Client: My target is a DUF5983 family protein from Enterobacteriaceae, possibly just one domain of it.

Target sequence: MTCRFITPMLKCSLEHITKKDNDLLAMLCQSECESEWIYESEFGYIIDVDAVRYPVLMLKKHGLSREARWLIQYAIKQANISMIHVTQWGDRQEGIPTFDW

Starting nanobody: DVQLVESGGGLVQAGGSLRLSCAASGFTFSTYNMYWGRQAPGKGREWVSGIEYDGSRTAYASSVKGRFTISRDNAKNTLYLQMNNLKPEDTALYYCVKESDLRYYAIRGLPYENYWGQGTQVTVSS

Folding the sequences together gives this model.
Amino acid sequence: MTCRFITPMLKCSLEHITKKDNDLLAMLCQSECESEWIYESEFGYIIDVDAVRYPVLMLKKHGLSREARWLIQYAIKQANISMIHVTQWGDRQEGIPTFDW
Amino acid sequence: DVQLVESGGGLVQAGGSLRLSCAASGFTFSTYNMYWGRQAPGKGREWVSGIEYDGSRTAYASSVKGRFTISRDNAKNTLYLQMNNLKPEDTALYYCVKESDLRYYAIRGLPYENYWGQGTQVTVSS
């Protein structure tokens, strides 16, 4: 039996986002509006891309980097992926830029 | 059941060294990423260092980089933290942390949580 509350999640390395991206996501986790779909995970962030209609556009409006948005778009195109966990020692995604910070 | 037992904490003078150990049981240690976290009095929990499941990569918070070294011995199911040149700011309860079992799944409406041990106290006097 598949529980409707359990969903596949792409586990991605924090290396795929900039320090500025990290600071932005930390702030959004505390916001009234964006905390509905962006969560703190102790050592990273979980993004529920199915919880909002235009997740990449909303992140662009908040100033998330182009490279981080590419990671999000890559994850959205994966079959059955609606959750993205950007975390320490997540999997490196082939062809997605990494940053040293 | 998962068990993480930290040891090696204590009272030490500034500039000194301590080596923390974490004995792990109840899971396949060699397949999980592991972390050290800490909590100073009156502060929130802070990530200190992390190590990949096979030991191939390590990372450190900027406040400890160059002074602390994380390592693991997968044959002994043990995680280590070598702490050198300790400062009063390093005073905290230090936790061994196991990556969550839900590495590739989310449960909607529930917070994501890793497994934290009971901690070992490190106190650095000036």
């Amino acid at each position: 039996m598949t529980c409707r509350f359990i969903t596949p999640m792409l586990k991605c390395s924090l290396e795929h986002i900039t320090k500025k991206d990290n600071d932005l996501l930390a702030m959004l986790c505390q916001s009234e509006c964006e905390s509905e779909w962006i969560y703190e995970s102790e050592f990273g962030y979980i993004i529920d891309v199915d919880a909002v209609r235009y997740p990449v556009l909303m992140l662009k409006k908040h100033g998330l980097s182009r490279e981080a948005r590419w990671l999000i778009q890559y994850a959205i195109k994966q079959a059955n992926i609606s959750m993205i966990h950007v975390t320490q020692w997540g999997d490196r995604q082939e062809g997605i830029p990494t940053f040293d910070w | 059941d998962v068990q993480l037992v930290e040891s090696g904490g204590g009272l030490v003078q500034a500039g000194g060294s301590l080596r923390l150990s974490c004995a792990a049981s109840g899971f396949t240690f060699s397949t999980y990423n592991m972390y050290w976290g800490r909590q100073a009095p009156g502060k929130g929990r802070e990530w200190v260092s992390g190590i990949e499941y096979d030991g191939s990569r390590t990372a450190y918070a900027s406040s400890v980089k160059g002074r602390f070294t994380i390592s693991r011995d997968n044959a002994k199911n043990t995680l280590y933290l070598q702490m050198n040149n300790l400062k009063p700011e390093d005073t905290a309860l230090y936790y061994c942390v196991k990556e969550s079992d839900l590495r590739y799944y989310a449960i909607r409406g529930l917070p994501y949580e890793n497994y934290w041990g009971q901690g070992t106290q490190v106190t650095v006097s000036s």

What is the site like?

Consultant: It combines target strand residues, including Ile6 to Met9 and Lys11, with loops bearing Phe43 and Trp89. Numbering runs sequentially along each chain, without an antibody scheme. All structures and outcomes here are computed, so they are plausible estimates rather than measurements.

Client: The first trial is Arg103Ala/Tyr105His, in the binder's CDR3. Arg103 grazes target Met9 and Lys11; Tyr105 rests on Ile6 and Pro8.

Consultant: The pair ranks far lower than the start, with no reliable pose. Lost tyrosine packing may matter, but the changes cannot be separated.

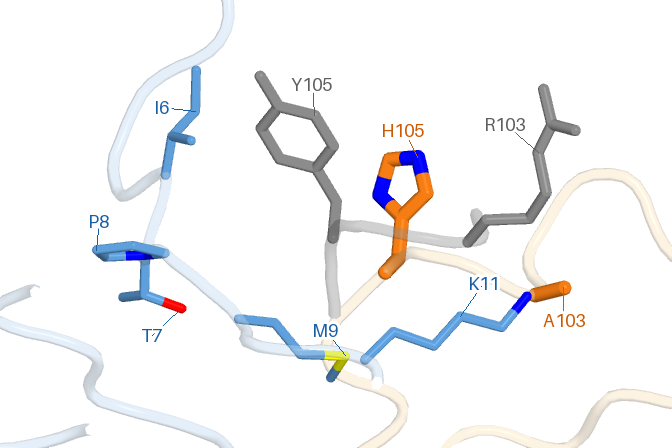
Arg103Ala/Tyr105His near target Ile6 to Met9 and Lys11, with old side chains gray, new ones orange and target residues blue. Here and below, any dashes link polar atoms that lie close in one sampled model; the discussion ignores those that don't recur across predictions.

Client: What about Tyr35Ile in CDR1, where the tyrosine meets target Phe43 and Trp89?

Consultant: Predicted affinity is essentially unchanged, so the start remains the incumbent. Isoleucine touches both rings too, suggesting that a sizeable hydrophobic group suffices.

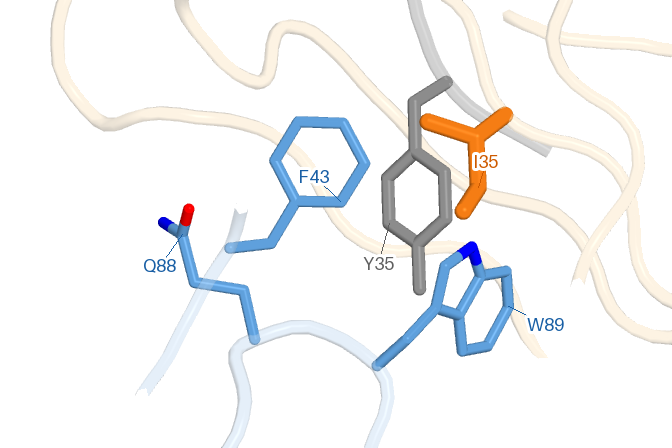
Tyr35Ile beside target Phe43, Gln88 and Trp89.

Client: And Tyr104Asn? This CDR3 tyrosine pairs its backbone with target Met9, leans on Lys11 and hydrogen-bonds to Asp91.

Consultant: It is predicted to bind more tightly and becomes the incumbent. Asparagine keeps the backbone pairing and trades the Asp91 bond for one to Lys11, whose amine probably suits the amide oxygen. Binder Tyr105 also reaches target Thr7.

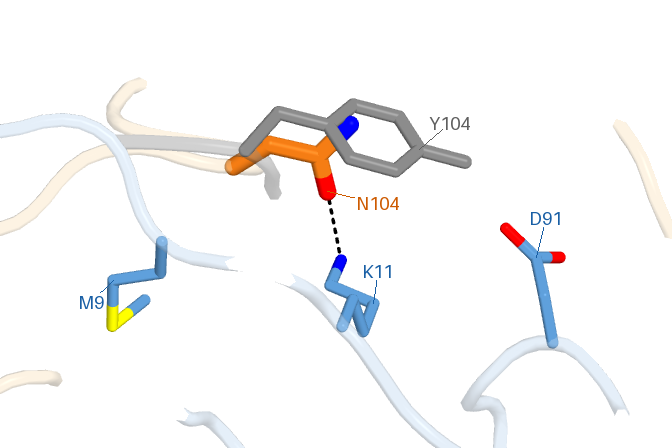
Tyr104Asn with target Met9, Lys11 and Asp91.

Client: How does Tyr35Lys fare, against target Phe43 and Trp89?

Consultant: It ranks far lower and finds no dependable pose. Burying a charge between those rings is probably costly.

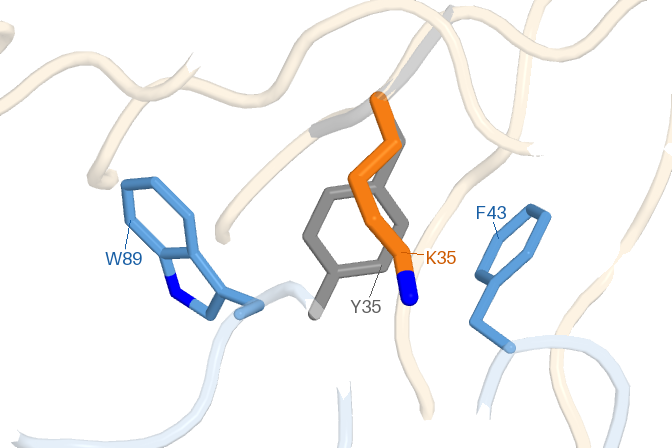
Tyr35Lys overlaid on the earlier pose, near target Phe43 and Trp89.

Client: Arg108Tyr? This CDR3 arginine forms a salt bridge with target Asp48, hydrogen-bonds to Thr7 and Ser82, and lies against Met83.

Consultant: Predicted affinity is much lower, and the pose is uncertain. Tyrosine cannot supply the positive charge this acidic spot seems to need.

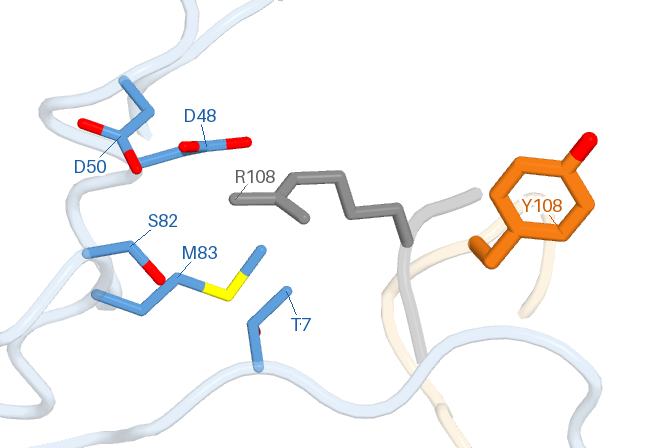
Arg108Tyr among target Thr7, Asp48, Asp50, Ser82 and Met83.

Client: Take Asn104Thr/Tyr105Phe. Asn104 bonds to target Met9 and Lys11, while Tyr105 covers Ile6, Thr7 and Pro8.

Consultant: The modelled interface deteriorates sharply. The binder docks differently, with Thr104 making no lasting contact and Phe105 moving to target Ile46 and His85. Either change could have upset the strand pairing.

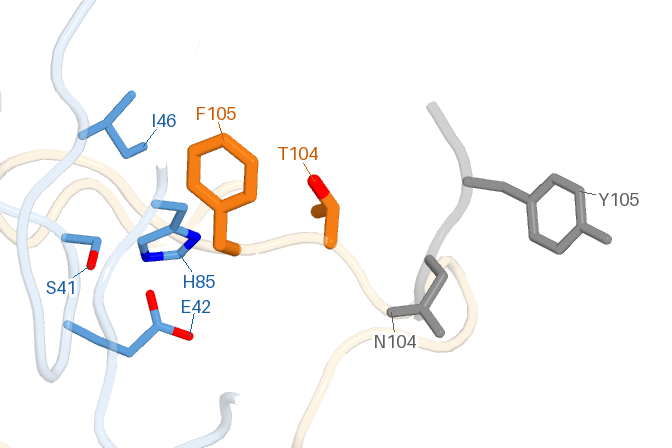
Asn104Thr/Tyr105Phe near target Ser41, Glu42, Ile46 and His85, with the old binder overlaid on the new pose.

Client: Ala106Tyr/Tyr112Arg, both in CDR3? Ala106 pairs with target Thr7's backbone and touches Met9 and Met83; Tyr112 contacts Met9, Ser41, Ile46 and His85.

Consultant: This is predicted to bind much more weakly, without a trustworthy pose. Tyrosine may crowd the methionines, or arginine may replace the ring poorly.

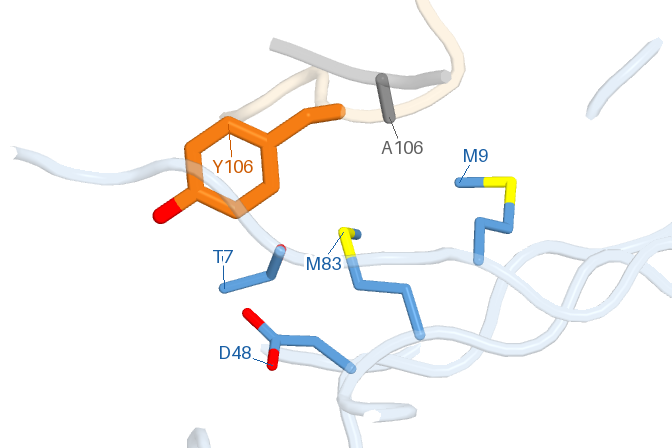
Ala106Tyr near target Thr7, Met9, Asp48 and Met83.

Client: What happens with Glu52Trp, where the CDR2 glutamate leans on target Trp89?

Consultant: It ranks lower. Tryptophan touches Trp89 and Asp91, while binder Tyr112 loses target Ser41 and Arg108 gains a backbone bond to Phe5. The added bulk may nudge the binder out of place.

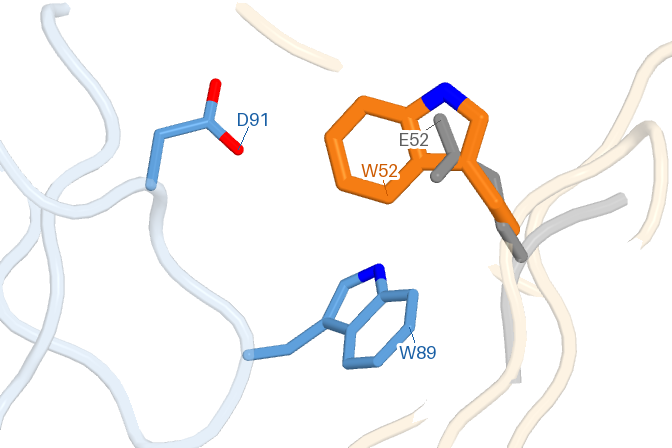
Glu52Trp beside target Trp89 and Asp91.

Client: Consider Ile107Phe/Tyr112Leu. In CDR3, Ile107 touches target Arg4 and Ile6, and Tyr112 sits against Met9, Ser41, Ile46 and His85.

Consultant: Together they are predicted to diminish binding greatly. The pose moves, the new residues only skim target Met83 and Glu42, and binder Asn104 loses its backbone bond to Met9. The loop apparently no longer fits.

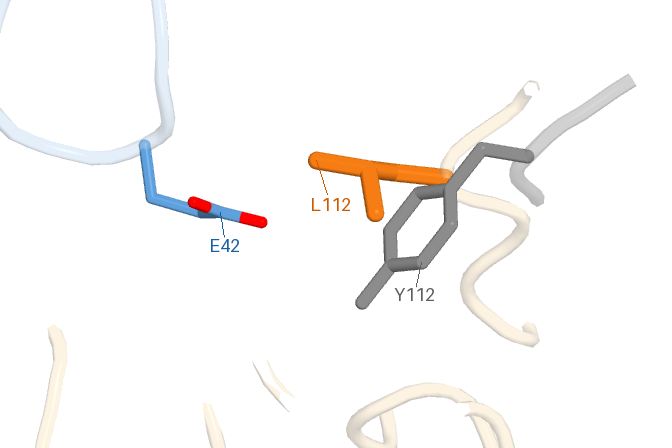
Tyr112Leu near target Glu42, with the old binder overlaid on the new pose.

Client: Tyr105Glu, replacing the ring over target Ile6, Thr7 and Pro8?

Consultant: Predicted affinity is far lower. Glutamate keeps only Ile6, and likely offers too little surface and too much charge for this mostly nonpolar stretch.

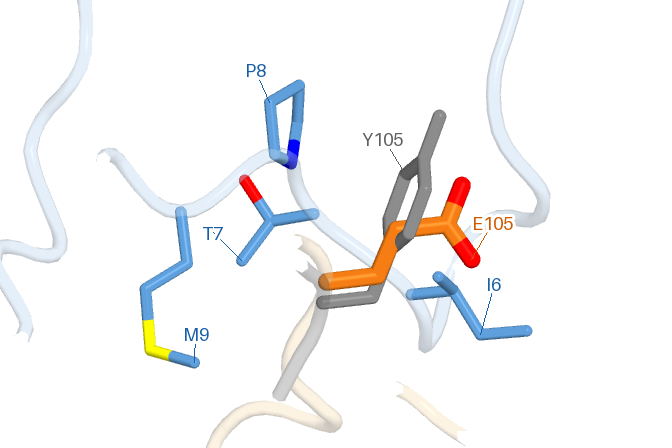
Tyr105Glu along target Ile6, Thr7, Pro8 and Met9.

Client: And Tyr35Arg, at the contact with target Phe43 and Trp89?

Consultant: It ranks far lower, with no convincing pose. Arginine can stack on aromatic rings, but as with lysine, the charge seems unwelcome here.

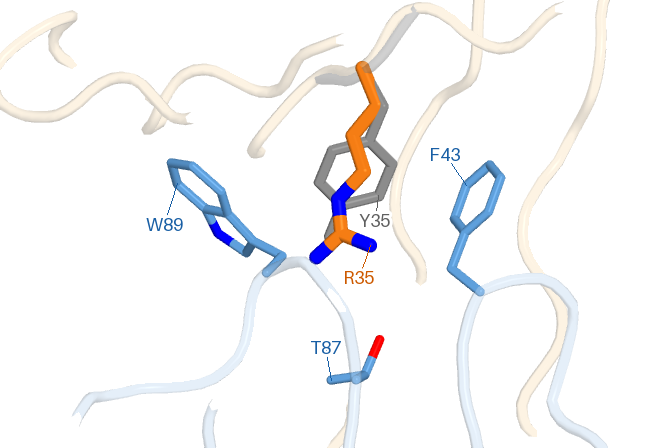
Tyr35Arg overlaid on the earlier pose, near target Phe43, Thr87 and Trp89.

Client: Asn33Ser/Gly50Asp? Asn33 in CDR1 rests on target Trp89, which Gly50 in CDR2 only brushes.

Consultant: The pair is predicted to bind far more weakly, and its placement is unclear. A carboxylate beside the tryptophan could be responsible, as could shortening Asn33.

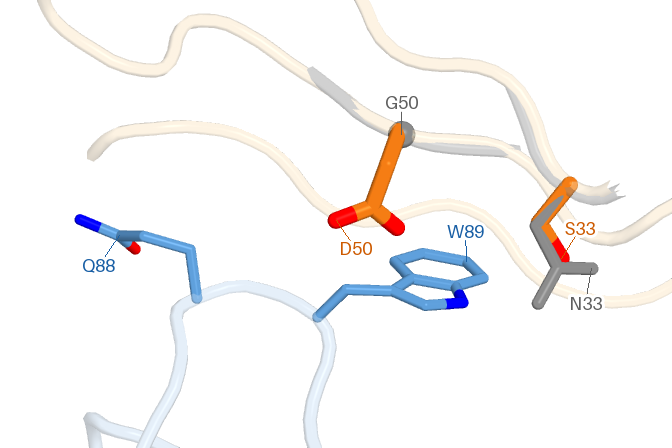
Asn33Ser/Gly50Asp overlaid on the earlier pose, near target Gln88 and Trp89.

Client: What of Arg103Phe, given the arginine's faint contact with target Met9 and Lys11?

Consultant: The modelled interface deteriorates. Phenylalanine stays equally peripheral, while binder Tyr112 loses target Ser41 and Arg108 gains the Phe5 backbone bond. These contacts offer no clear explanation.

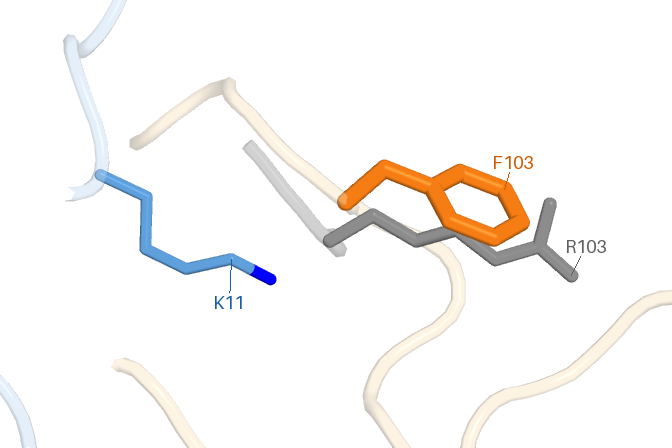
Arg103Phe near target Lys11.

Client: And Arg103Lys, at that same light contact?

Consultant: Predicted affinity is lower. Lysine grazes only Met9, and several contacts rearrange, with binder Ala106 leaving target Met83. Positive charge alone apparently cannot replace arginine.

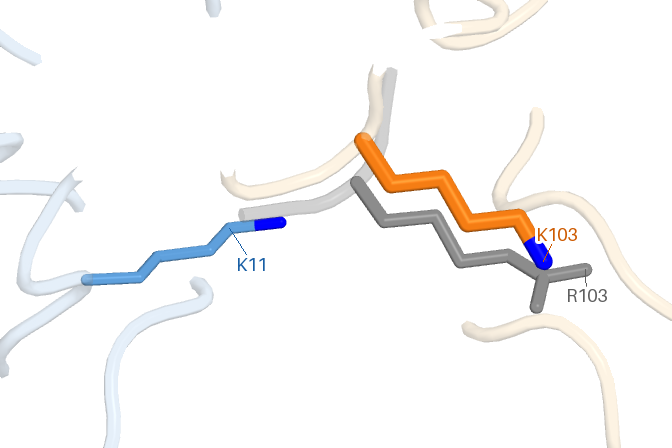
Arg103Lys near target Lys11.

Client: Tyr35Val/Glu113Asp? Tyr35 meets target Phe43 and Trp89, while Glu113 in CDR3 hardly reaches Glu42.

Consultant: This ranks far lower and yields no credible pose. Valine might be too small where isoleucine suffices, though the aspartate could equally be responsible.

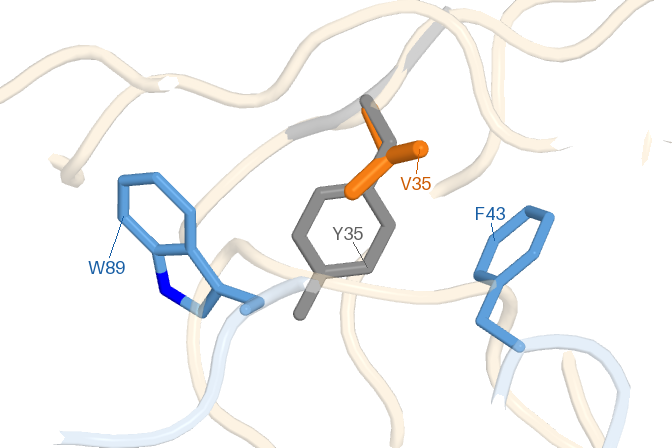
Tyr35Val overlaid on the earlier pose, near target Phe43 and Trp89.

Client: How about Glu99Asp/Ala106Gly? Glu99 in CDR3 forms a salt bridge with target Lys11; Ala106 pairs with Thr7 and touches Met9 and Met83.

Consultant: They are predicted to diminish binding severely, leaving the pose unresolved. Aspartate may fall short of Lys11, or glycine may loosen the loop and forfeit packing.

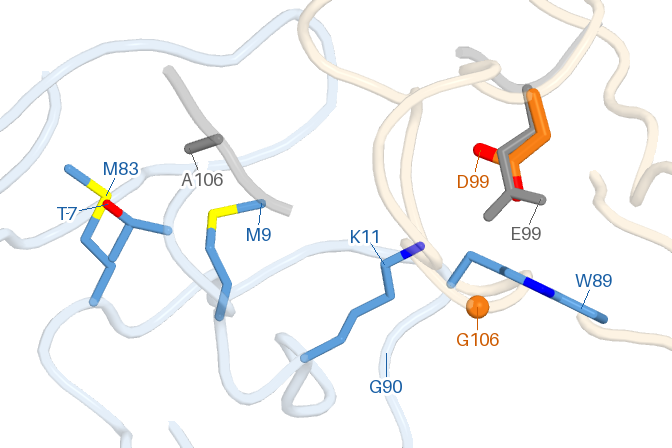
Glu99Asp/Ala106Gly overlaid on the earlier pose, near target Thr7, Met9, Lys11, Met83, Trp89 and Gly90.

Client: Arg103Gly, removing the side chain that skims target Met9 and Lys11?

Consultant: It is predicted to bind more weakly. Glycine has no consistent contact, and binder Tyr112 loses target Ser41. Since all three single replacements rank lower, arginine may help shape CDR3.

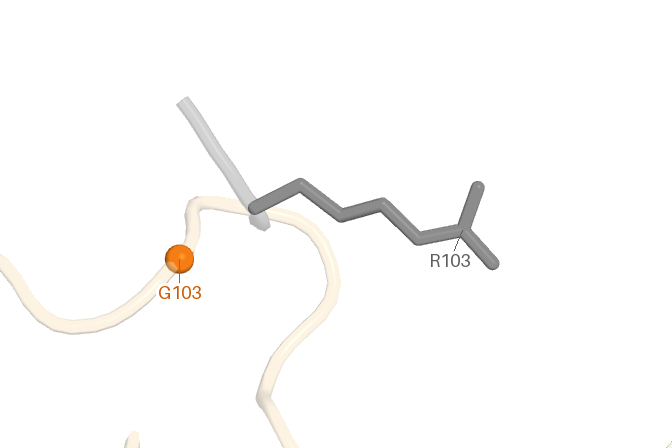
Arg103Gly, with the old binder overlaid on the new pose and no target residue close enough to draw.

Client: Tyr35Phe/Gly50Tyr? Tyr35 lies against target Phe43 and Trp89, and Gly50 scarcely meets Trp89.

Consultant: The pair is predicted to boost binding and joins Asn104 in the incumbent. Phe35 keeps both rings, while Tyr50 rests on Trp89 and hydrogen-bonds to Lys11. Binder Asp101 gains a salt bridge to Lys11, although Asn33 and Glu52 leave Trp89 and Ile107 leaves Ile6. Tyr50 plausibly fills a gap that Phe35 helps accommodate, but neither can be credited alone.

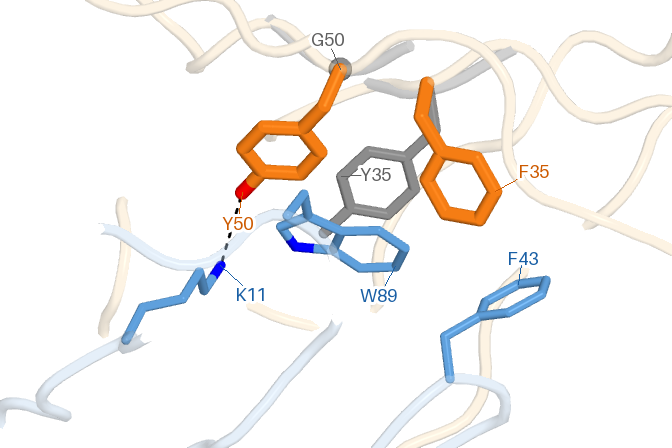
Tyr35Phe/Gly50Tyr near target Lys11, Phe43 and Trp89, with the old binder overlaid on the new pose.

Client: And Tyr105Met, where the ring covers target Ile6, Thr7 and Pro8?

Consultant: It ranks lower than the incumbent. The binder shifts, taking methionine to target Tyr39, Ile46 and Met83 and breaking the Asn104 backbone bond and Asp101 salt bridge. A flexible chain probably holds this stretch less well than tyrosine.

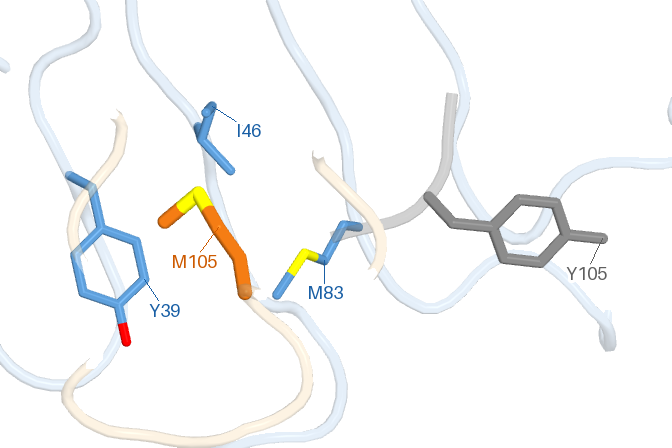
Tyr105Met near target Tyr39, Ile46 and Met83, with the old binder overlaid on the new pose.

Client: Which design is best overall?

Consultant: Tyr35Phe/Gly50Tyr/Tyr104Asn ranks far higher than the start, with moderate confidence in its modelled interface.

Its sequence: DVQLVESGGGLVQAGGSLRLSCAASGFTFSTYNMFWGRQAPGKGREWVSYIEYDGSRTAYASSVKGRFTISRDNAKNTLYLQMNNLKPEDTALYYCVKESDLRNYAIRGLPYENYWGQGTQVTVSS

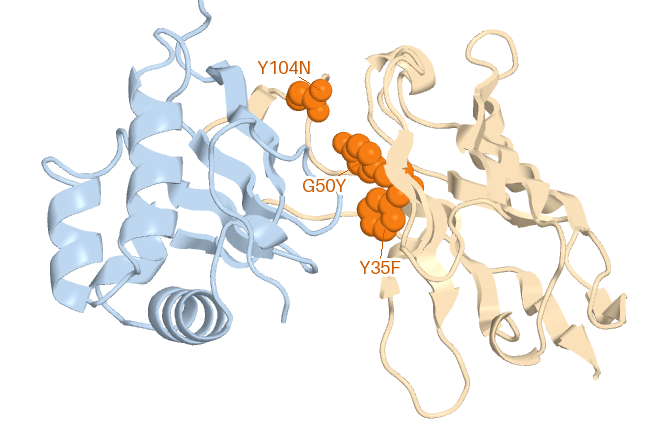
The whole final complex, target pale blue and binder pale orange, with side chains that differ from the start as orange spheres.

Client: So what does this target want from a binder?

Consultant: The predictions favor a CDR3 that pairs backbone to backbone with target Phe5, Thr7 and Met9. Along it, they favor binder Asn104, the Tyr105 ring over target Ile6 to Pro8, and Arg108 facing target Asp48 and Asp50. Binder Arg103 is worth keeping despite its slight contact. Small Ala106 and aromatic Tyr112 also look useful, though they are only changed in pairs.

Target Phe43 and Trp89 favor a sizeable hydrophobic residue at binder position 35, best as Phe35 together with Tyr50. Target Lys11 is met by that tyrosine and the binder's acidic Glu99 and Asp101. The predictions argue against positive charge at binder position 35, tryptophan at 52, glutamate or methionine at 105, and tyrosine at 108.